Student: The target is the putative exonuclease V alpha subunit from Lactobacillaceae, or possibly one domain of it: MSGTRRLEKQFIILGGYSMCVLVVRNVIGTASASTPDKAKPFLDKLCNAVDLKTPTSVDFSGLSVLTTVFLNNSIGKLGSLYSVSELNKFIKLDASSLTTFQKKKVQMVMENAKQKLSQEEIKGEID

The starting minibinder is: SIIIKILYFITMAILTPLFYILDKEEEELEKEGSKEAKKEIKIIQKIKRKLGRINQIANIIYDNQ

The two are predicted to dock like this:
């Protein structure tokens, strides 16, 4: 069992299947992922990963605060910039790095970001 | 346009504390776990979805300038 798992890891690395890890706390320099300003450097790294076709896992560990507005302006913006196919191919959210409540926030943000907006829906939300 | 940029930053300045308060209130209700708390969570989630759509629209308008 462990020998098979070790060979599988080495094959993936040698075959160029290695996955970059984007640690949100390190990218934003603080444990408080709470504002659009802090979301921008994180979004920039995500966009780079997709643009460069680099499979990337997002690690949310070490955050004391993770707000819906931060998520809306980072992972939640990706749906307007890239196709679902591109995002699924290159961006993986590490669920094990999130608390139960944080997972619910991420899920809601992702569901909302995938919603198709029409001209009429945009007008209705403004009015 | 500078007008769009100003409106965008005002929108984010309003949304940031609103989401912070709603996120905290939702988390406290999750810990409570009562039947009434679950009803209040659904109301908060509906509000957060509407605010999320406003966030999306603001981003689209800002990104297209």
């Amino acid at each position: 069992m462990s020998g098979t798992r070790r060979l599988e890891k080495q094959f993936i690395i040698l075959g160029g299947y290695s996955m970059c890890v984007l640690v949100v706390r390190n990218v934003i320099g603080t444990a408080s992922a709470s504002t659009p300003d802090k979301a921008k450097p994180f979004l920039d790294k995500l966009c780079n990963a997709v643009d460069l076709k680099t499979p990337t896992s997002v690690d949310f560990s070490g955050l004391s605060v993770l707000t819906t507005v931060f998520l809306n302006n980072s992972i939640g913006k990706l749906g307007s910039l890239y196709s679902v196919s591109e995002l699924n191919k290159f961006i993986k959210l590490d669920a094990s790095s999130l608390t139960t409540f944080q997972k619910k926030k991420v899920q809601m943000v992702m569901e909302n970001a995938k919603q198709k907006l029409s001209q009429e829906e945009i007008k209705g939300e403004i009015d | 346009s500078i007008i769009i940029k100003i409106l965008y930053f005002i929108t984010m300045a309003i949304l940031t504390p609103l989401f912070y308060i709603l996120d905290k209130e939702e988390e406290e209700l999750e810990k409570e776990g009562s039947k009434e708390a679950k009803k209040e969570i659904k109301i908060i989630q509906k509000i957060k979805r509407k605010l999320g759509r406003i966030n999306q629209i603001a981003n689209i308008i800002y990104d297209n300038q």

Tutor: All the structures and outcomes we discuss are computed, and none has been measured.

Student: What does Phe19Tyr do in the binder's first helix?

Tutor: It is predicted to impair binding. Both rings lie against the target's Thr68 and Val69, and tyrosine adds a hydrogen bond to its Asn72. That bond may not repay the cost of taking a hydroxyl out of water.

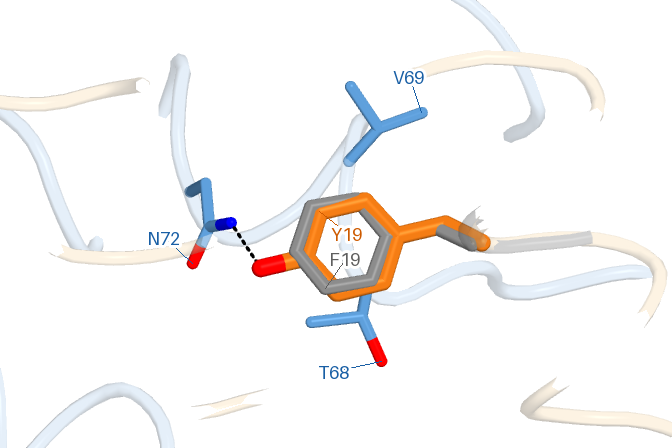
Phe19Tyr near target Thr68, Val69 and Asn72, with the old side chain gray, the new one orange and target residues blue. Here and below, any dashes link polar atoms that lie close in one sampled model; a bond that most other predictions lack is treated as absent in the text.

Student: And Gly52Asn, in the second helix?

Tutor: The calculation strongly disfavors it. Glycine only grazes the target's Asn72 and Asn112. Asparagine hydrogen-bonds to both, and binder Asn55 gains a bond to Asn72. These contacts don't explain the loss, though a partly buried amide can cost more than its bonds return.

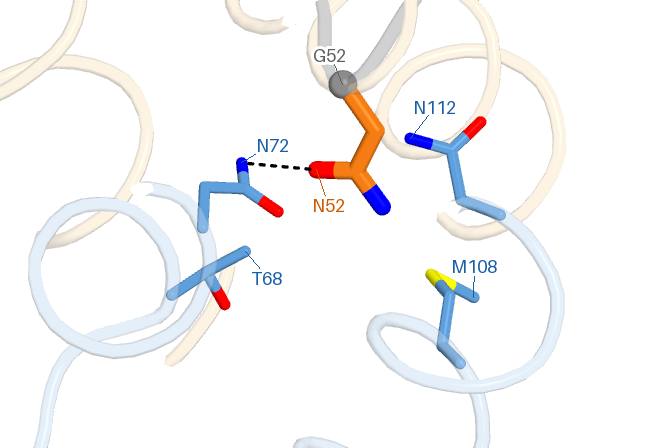
Gly52Asn with target Thr68, Asn72, Met108 and Asn112.

Student: What about Glu30Arg/Lys48Arg?

Tutor: That variant is a much poorer predicted binder. Position 30, in the first helix, still touches the target's Phe101 but loses its salt bridge to Lys104, putting like charges near each other. Position 48, in the second, keeps target Met108 but loses its hydrogen bond and packing with Thr68. Either loss could matter, and new hydrogen bonds elsewhere don't compensate.

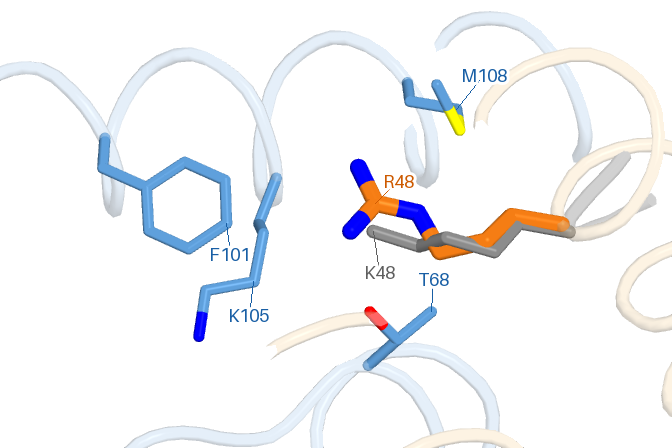
Lys48Arg with target Thr68, Phe101, Lys105 and Met108.

Student: How does Tyr8Gln/Gly52Pro fare?

Tutor: It is expected to hurt badly, and the binder cannot be placed reliably, so there are no new contacts to read. Binder Tyr8 originally just brushes the target's Asn73. Proline is a natural suspect because it disrupts a helix's backbone hydrogen bonding, but the pair doesn't isolate it.

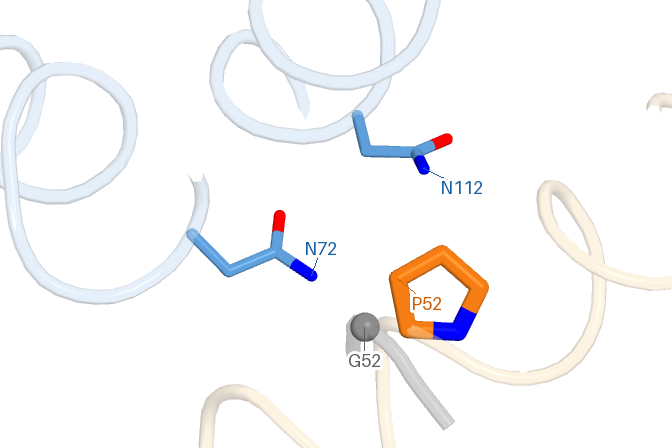
Gly52Pro with target Asn72 and Asn112.

Student: What happens with Ile57Val/Asp63Asn, toward the end of the second helix?

Tutor: Predicted binding is greatly impaired. The shorter valine loses isoleucine's contact with the target's Glu125, and neutral asparagine gives up aspartate's salt bridge to target Lys77. Both mutations look conservative, yet each removes an interaction, and we can't apportion the damage.

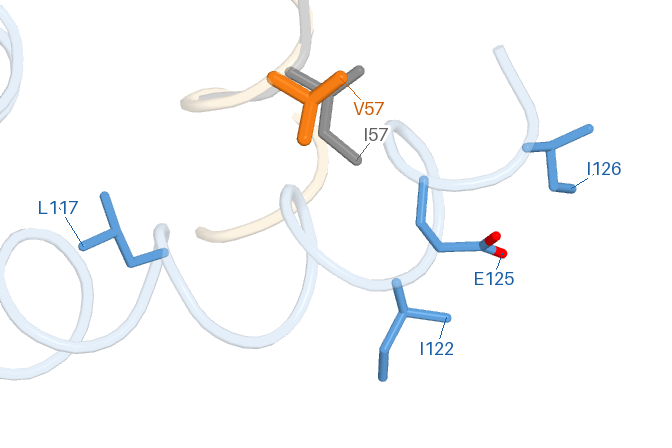
Ile57Val with target Leu117, Ile122, Glu125 and Ile126.

Student: And Gln56Val alone?

Tutor: It is heavily disfavored. The binder's glutamine hydrogen-bonds to the backbone of target Asn112, whereas valine hardly reaches that residue and has no polar group to offer. Losing that bond is a plausible cause, even though binder Tyr8 gains one to target Asn73.

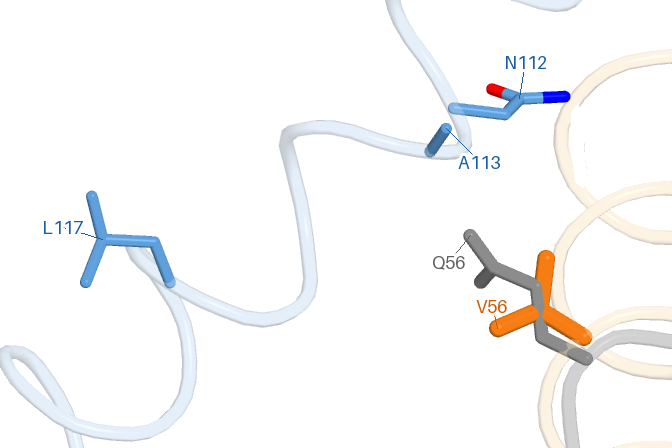
Gln56Val with target Asn112, Ala113 and Leu117.

Student: What does Tyr8Asn/Gly52Ala give?

Tutor: A poorer predicted binder. Alanine settles against the target's Asn112 and binder Met12 picks up its Asn73, while position 8 loses its faint contact with Asn73. Alanine usually suits a helix better than glycine, so the drop has no clear explanation and could come from either mutation.

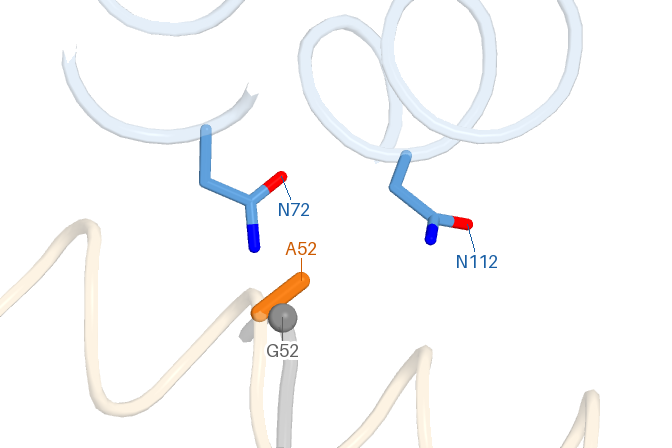
Gly52Ala with target Asn72 and Asn112.

Student: How about Leu15Ile/Arg53Ser?

Tutor: The calculation disfavors it by a wide margin. Isoleucine makes fuller contact with the target's Val69 than leucine does. Serine, however, loses arginine's hydrogen bond to target Gln115 and salt bridge to Glu121, and merely skims Lys116. I suspect the lost reach and charge, although neither mutation appears alone.

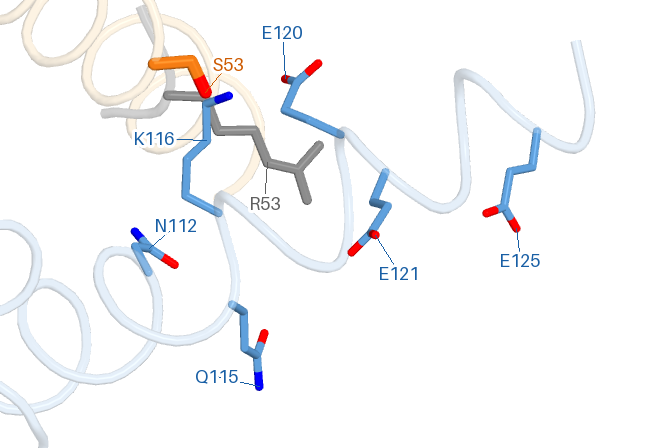
Arg53Ser with target Asn112, Gln115, Lys116, Glu120, Glu121 and Glu125.

Student: And Lys48Trp/Asn55Ser?

Tutor: That is predicted to impair binding severely, leaving no trustworthy placement. In the current lead, Lys48 hydrogen-bonds to the target's Thr68 and lies along Met108, while Asn55 rests on its Asn72 and bonds to Asn73. A bulky ring and a short serine may be unable to reproduce those interactions.

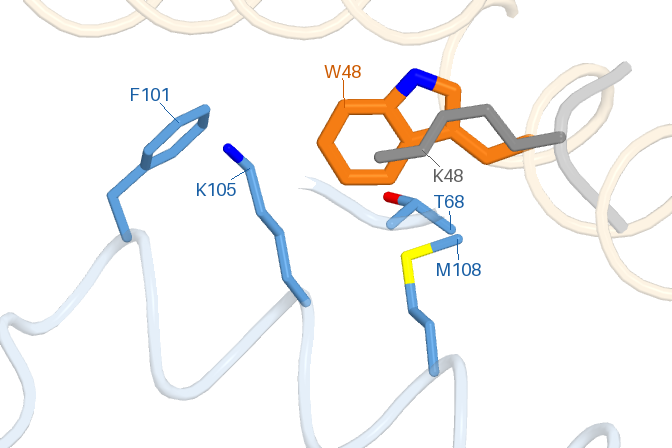
Lys48Trp with target Thr68, Phe101, Lys105 and Met108.

Student: What about Glu26Ile/Glu30Asp?

Tutor: It is a far poorer predicted binder, again with no dependable arrangement of the complex. Both binder glutamates lie against the target's Phe101, and Glu30 pairs with its Lys104. Glutamate offers a short carbon chain for packing as well as a charge. Branched isoleucine and shorter aspartate may fit that surface less well.

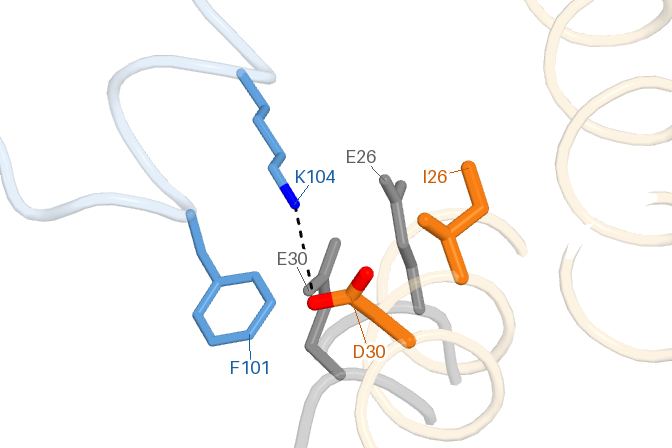
Glu26Ile/Glu30Asp with target Phe101 and Lys104.

Student: Asp23Glu keeps the charge in the first helix. How does it do?

Tutor: It is expected to hurt considerably. Like aspartate, glutamate hydrogen-bonds to the backbone and side chain of target Thr68 and forms a salt bridge with Lys105. It even adds packing against Thr68. The contacts don't account for the result; perhaps the longer side chain must strain to reach the same partners.

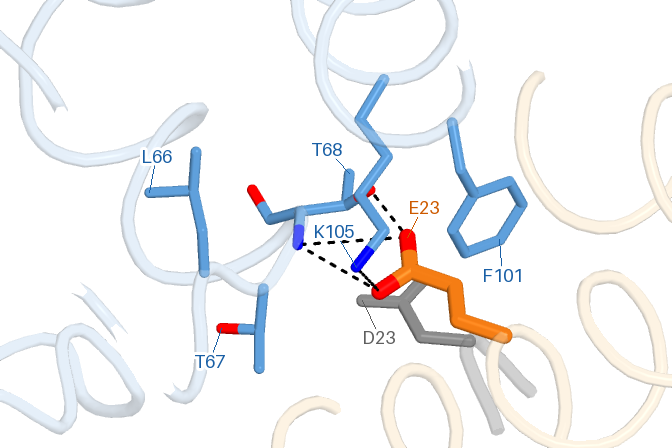
Asp23Glu with target Leu66, Thr67, Thr68, Phe101 and Lys105.

Student: What does Gln56Arg do?

Tutor: It is predicted to improve binding, and it becomes the current lead. Arginine keeps glutamine's hydrogen bond to the backbone of target Asn112, adds bonds to the backbones of Ala113 and Gln115, and rests against Leu117. Here a target helix gives way to a loop, where free carbonyls probably suit a long side chain rich in hydrogen-bond donors.

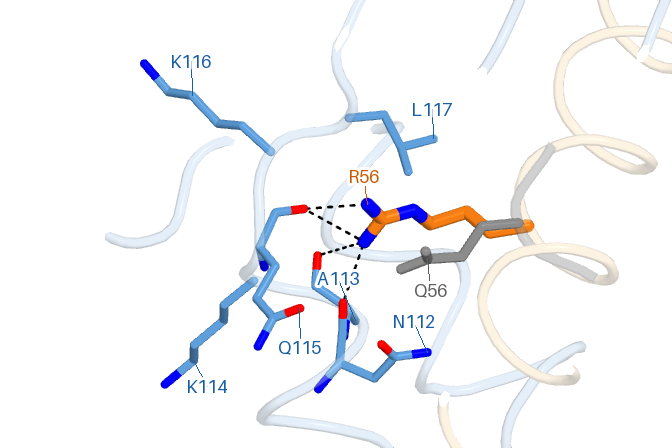
Gln56Arg with target Asn112, Ala113, Lys114, Gln115, Lys116 and Leu117.

Student: With Arg56 in place, what about Ala37Gly/Gly52Leu?

Tutor: This variant is disfavored. Leucine reaches well beyond glycine, contacting the target's Thr68, Asn72, Met108, Val109 and Asn112. Position 37 makes no lasting target contact either way. Glycine there might loosen the binder's second helix, but the interface itself offers no explanation.

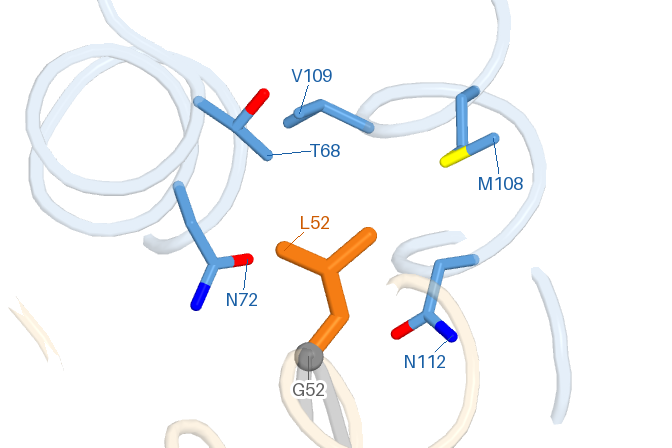
Gly52Leu with target Thr68, Asn72, Met108, Val109 and Asn112.

Student: And Arg56Tyr?

Tutor: Predicted binding is sharply impaired. Tyrosine lies against the target's Lys116 and Glu120, abandoning Leu117 and the backbone bonds to Asn112, Ala113 and Gln115. Binder Arg53 gains a bond to target Gln119, without rescuing it. Taken with valine and glutamine, this suggests position 56 needs to donate hydrogen bonds to that backbone.

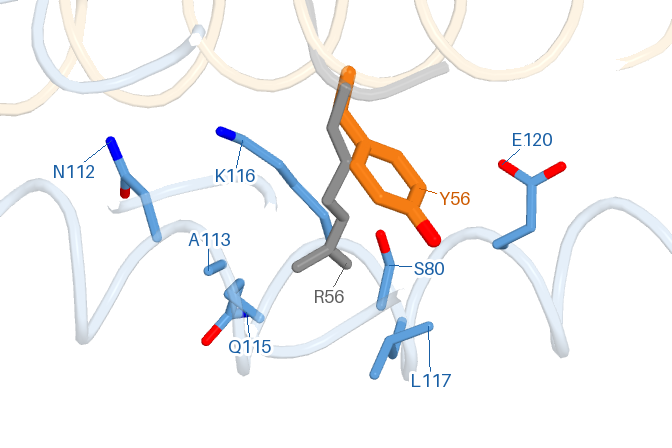
Arg56Tyr with target Ser80, Asn112, Ala113, Gln115, Lys116, Leu117 and Glu120.

Student: How does Gln45Arg/Gly52Leu compare?

Tutor: Predicted binding is about unchanged, so the current lead stays. Arg45 lies against the target's Met108, which glutamine scarcely reaches, and Leu52 covers the same patch as before. Leucine can evidently be accommodated, but the added contact brings no net gain in this pairing.

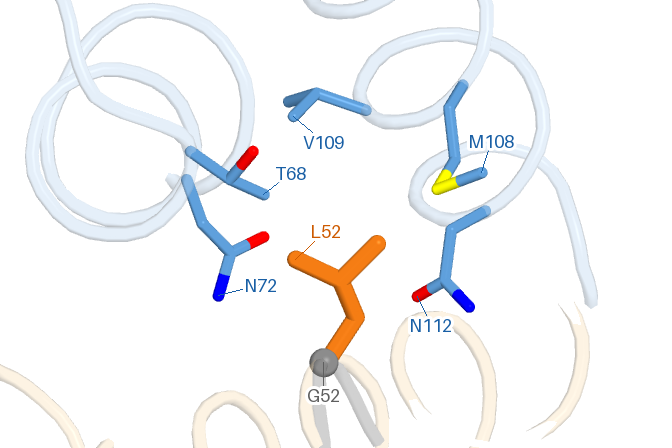
Gly52Leu with target Thr68, Asn72, Met108, Val109 and Asn112.

Student: And Gly52Leu/Arg53Lys?

Tutor: The calculation is essentially indifferent, and neither mutation is kept. Leucine fills the same site. Lys53 only brushes the target's Asn112 and Gln115, but Arg53 is also loosely engaged in this model of the current lead. Elsewhere, binder Thr16 trades target Val69 for Pro36, Tyr20 gains target Val65, and Asn59 loses its packing against target Lys77. Gains and losses may cancel.

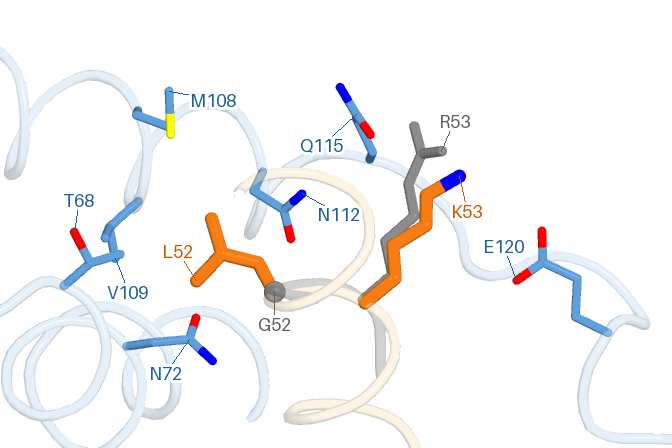
Gly52Leu/Arg53Lys with target Thr68, Asn72, Met108, Val109, Asn112, Gln115 and Glu120.

Student: What about Phe19Leu/Ile61Leu?

Tutor: It is a much better predicted binder and becomes the current lead. Leu19 keeps phenylalanine's contacts with the target's Thr68 and Val69, while position 61 loses a marginal contact with its Glu125. Binder Arg49 gains a backbone hydrogen bond with target Asn112. A smaller residue at 19 may seat the helices better, or Leu61 may favor the binder's helix, but neither can take the credit alone.

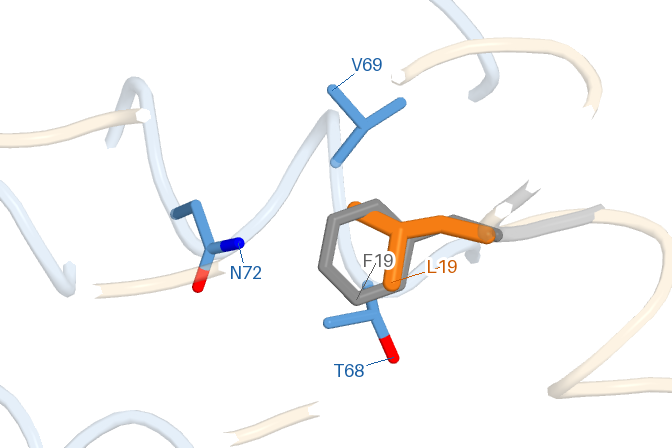
Phe19Leu with target Thr68, Val69 and Asn72.

Student: Which design comes out best overall?

Tutor: The one carrying Phe19Leu/Gln56Arg/Ile61Leu, a far better predicted binder than the start, with a confidently modelled interface: SIIIKILYFITMAILTPLLYILDKEEEELEKEGSKEAKKEIKIIQKIKRKLGRINRIANILYDNQ

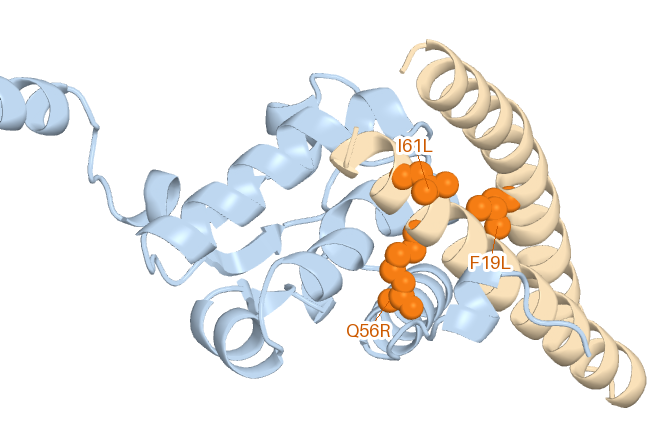
The final complex, with the target pale blue, the binder pale orange and the side chains that differ from the start as orange spheres.

Student: So what does this target want from a binder?

Tutor: Along the first helix, the predictions favor a nonpolar residue at 19 against the target's Thr68 and Val69, with leucine in the best design and Met12 and Thr16 covering target Pro36 and Val69. They prefer a short aspartate at 23 for target Thr68 and Lys105. The glutamates at 26, 27 and 30 line target Phe101, with Glu30 also meeting Lys104.

Along the second helix, the clearest preference is arginine at 56, bonding to the target backbone around Ala113 and Gln115. The favored design also keeps Lys48 and Arg49 by target Met108, a long positive residue at 53 near target Glu121, and Ile57 against target Leu117 and Glu121. Asn55 and Asn59 bond to target Asn73, and Asp63 pairs with its Lys77. Where these were changed, apart from 56, it was in pairs, so their individual importance is less certain. Position 52 can stay glycine, with leucine tolerated in some combinations.

The predictions argue against tyrosine at 19, glutamate at 23, asparagine at 52, and valine or tyrosine at 56, and more tentatively against proline within the helix or removing salt bridges. They favor side chains whose length and chemistry fit their partners, since extra contacts alone often bring no predicted gain.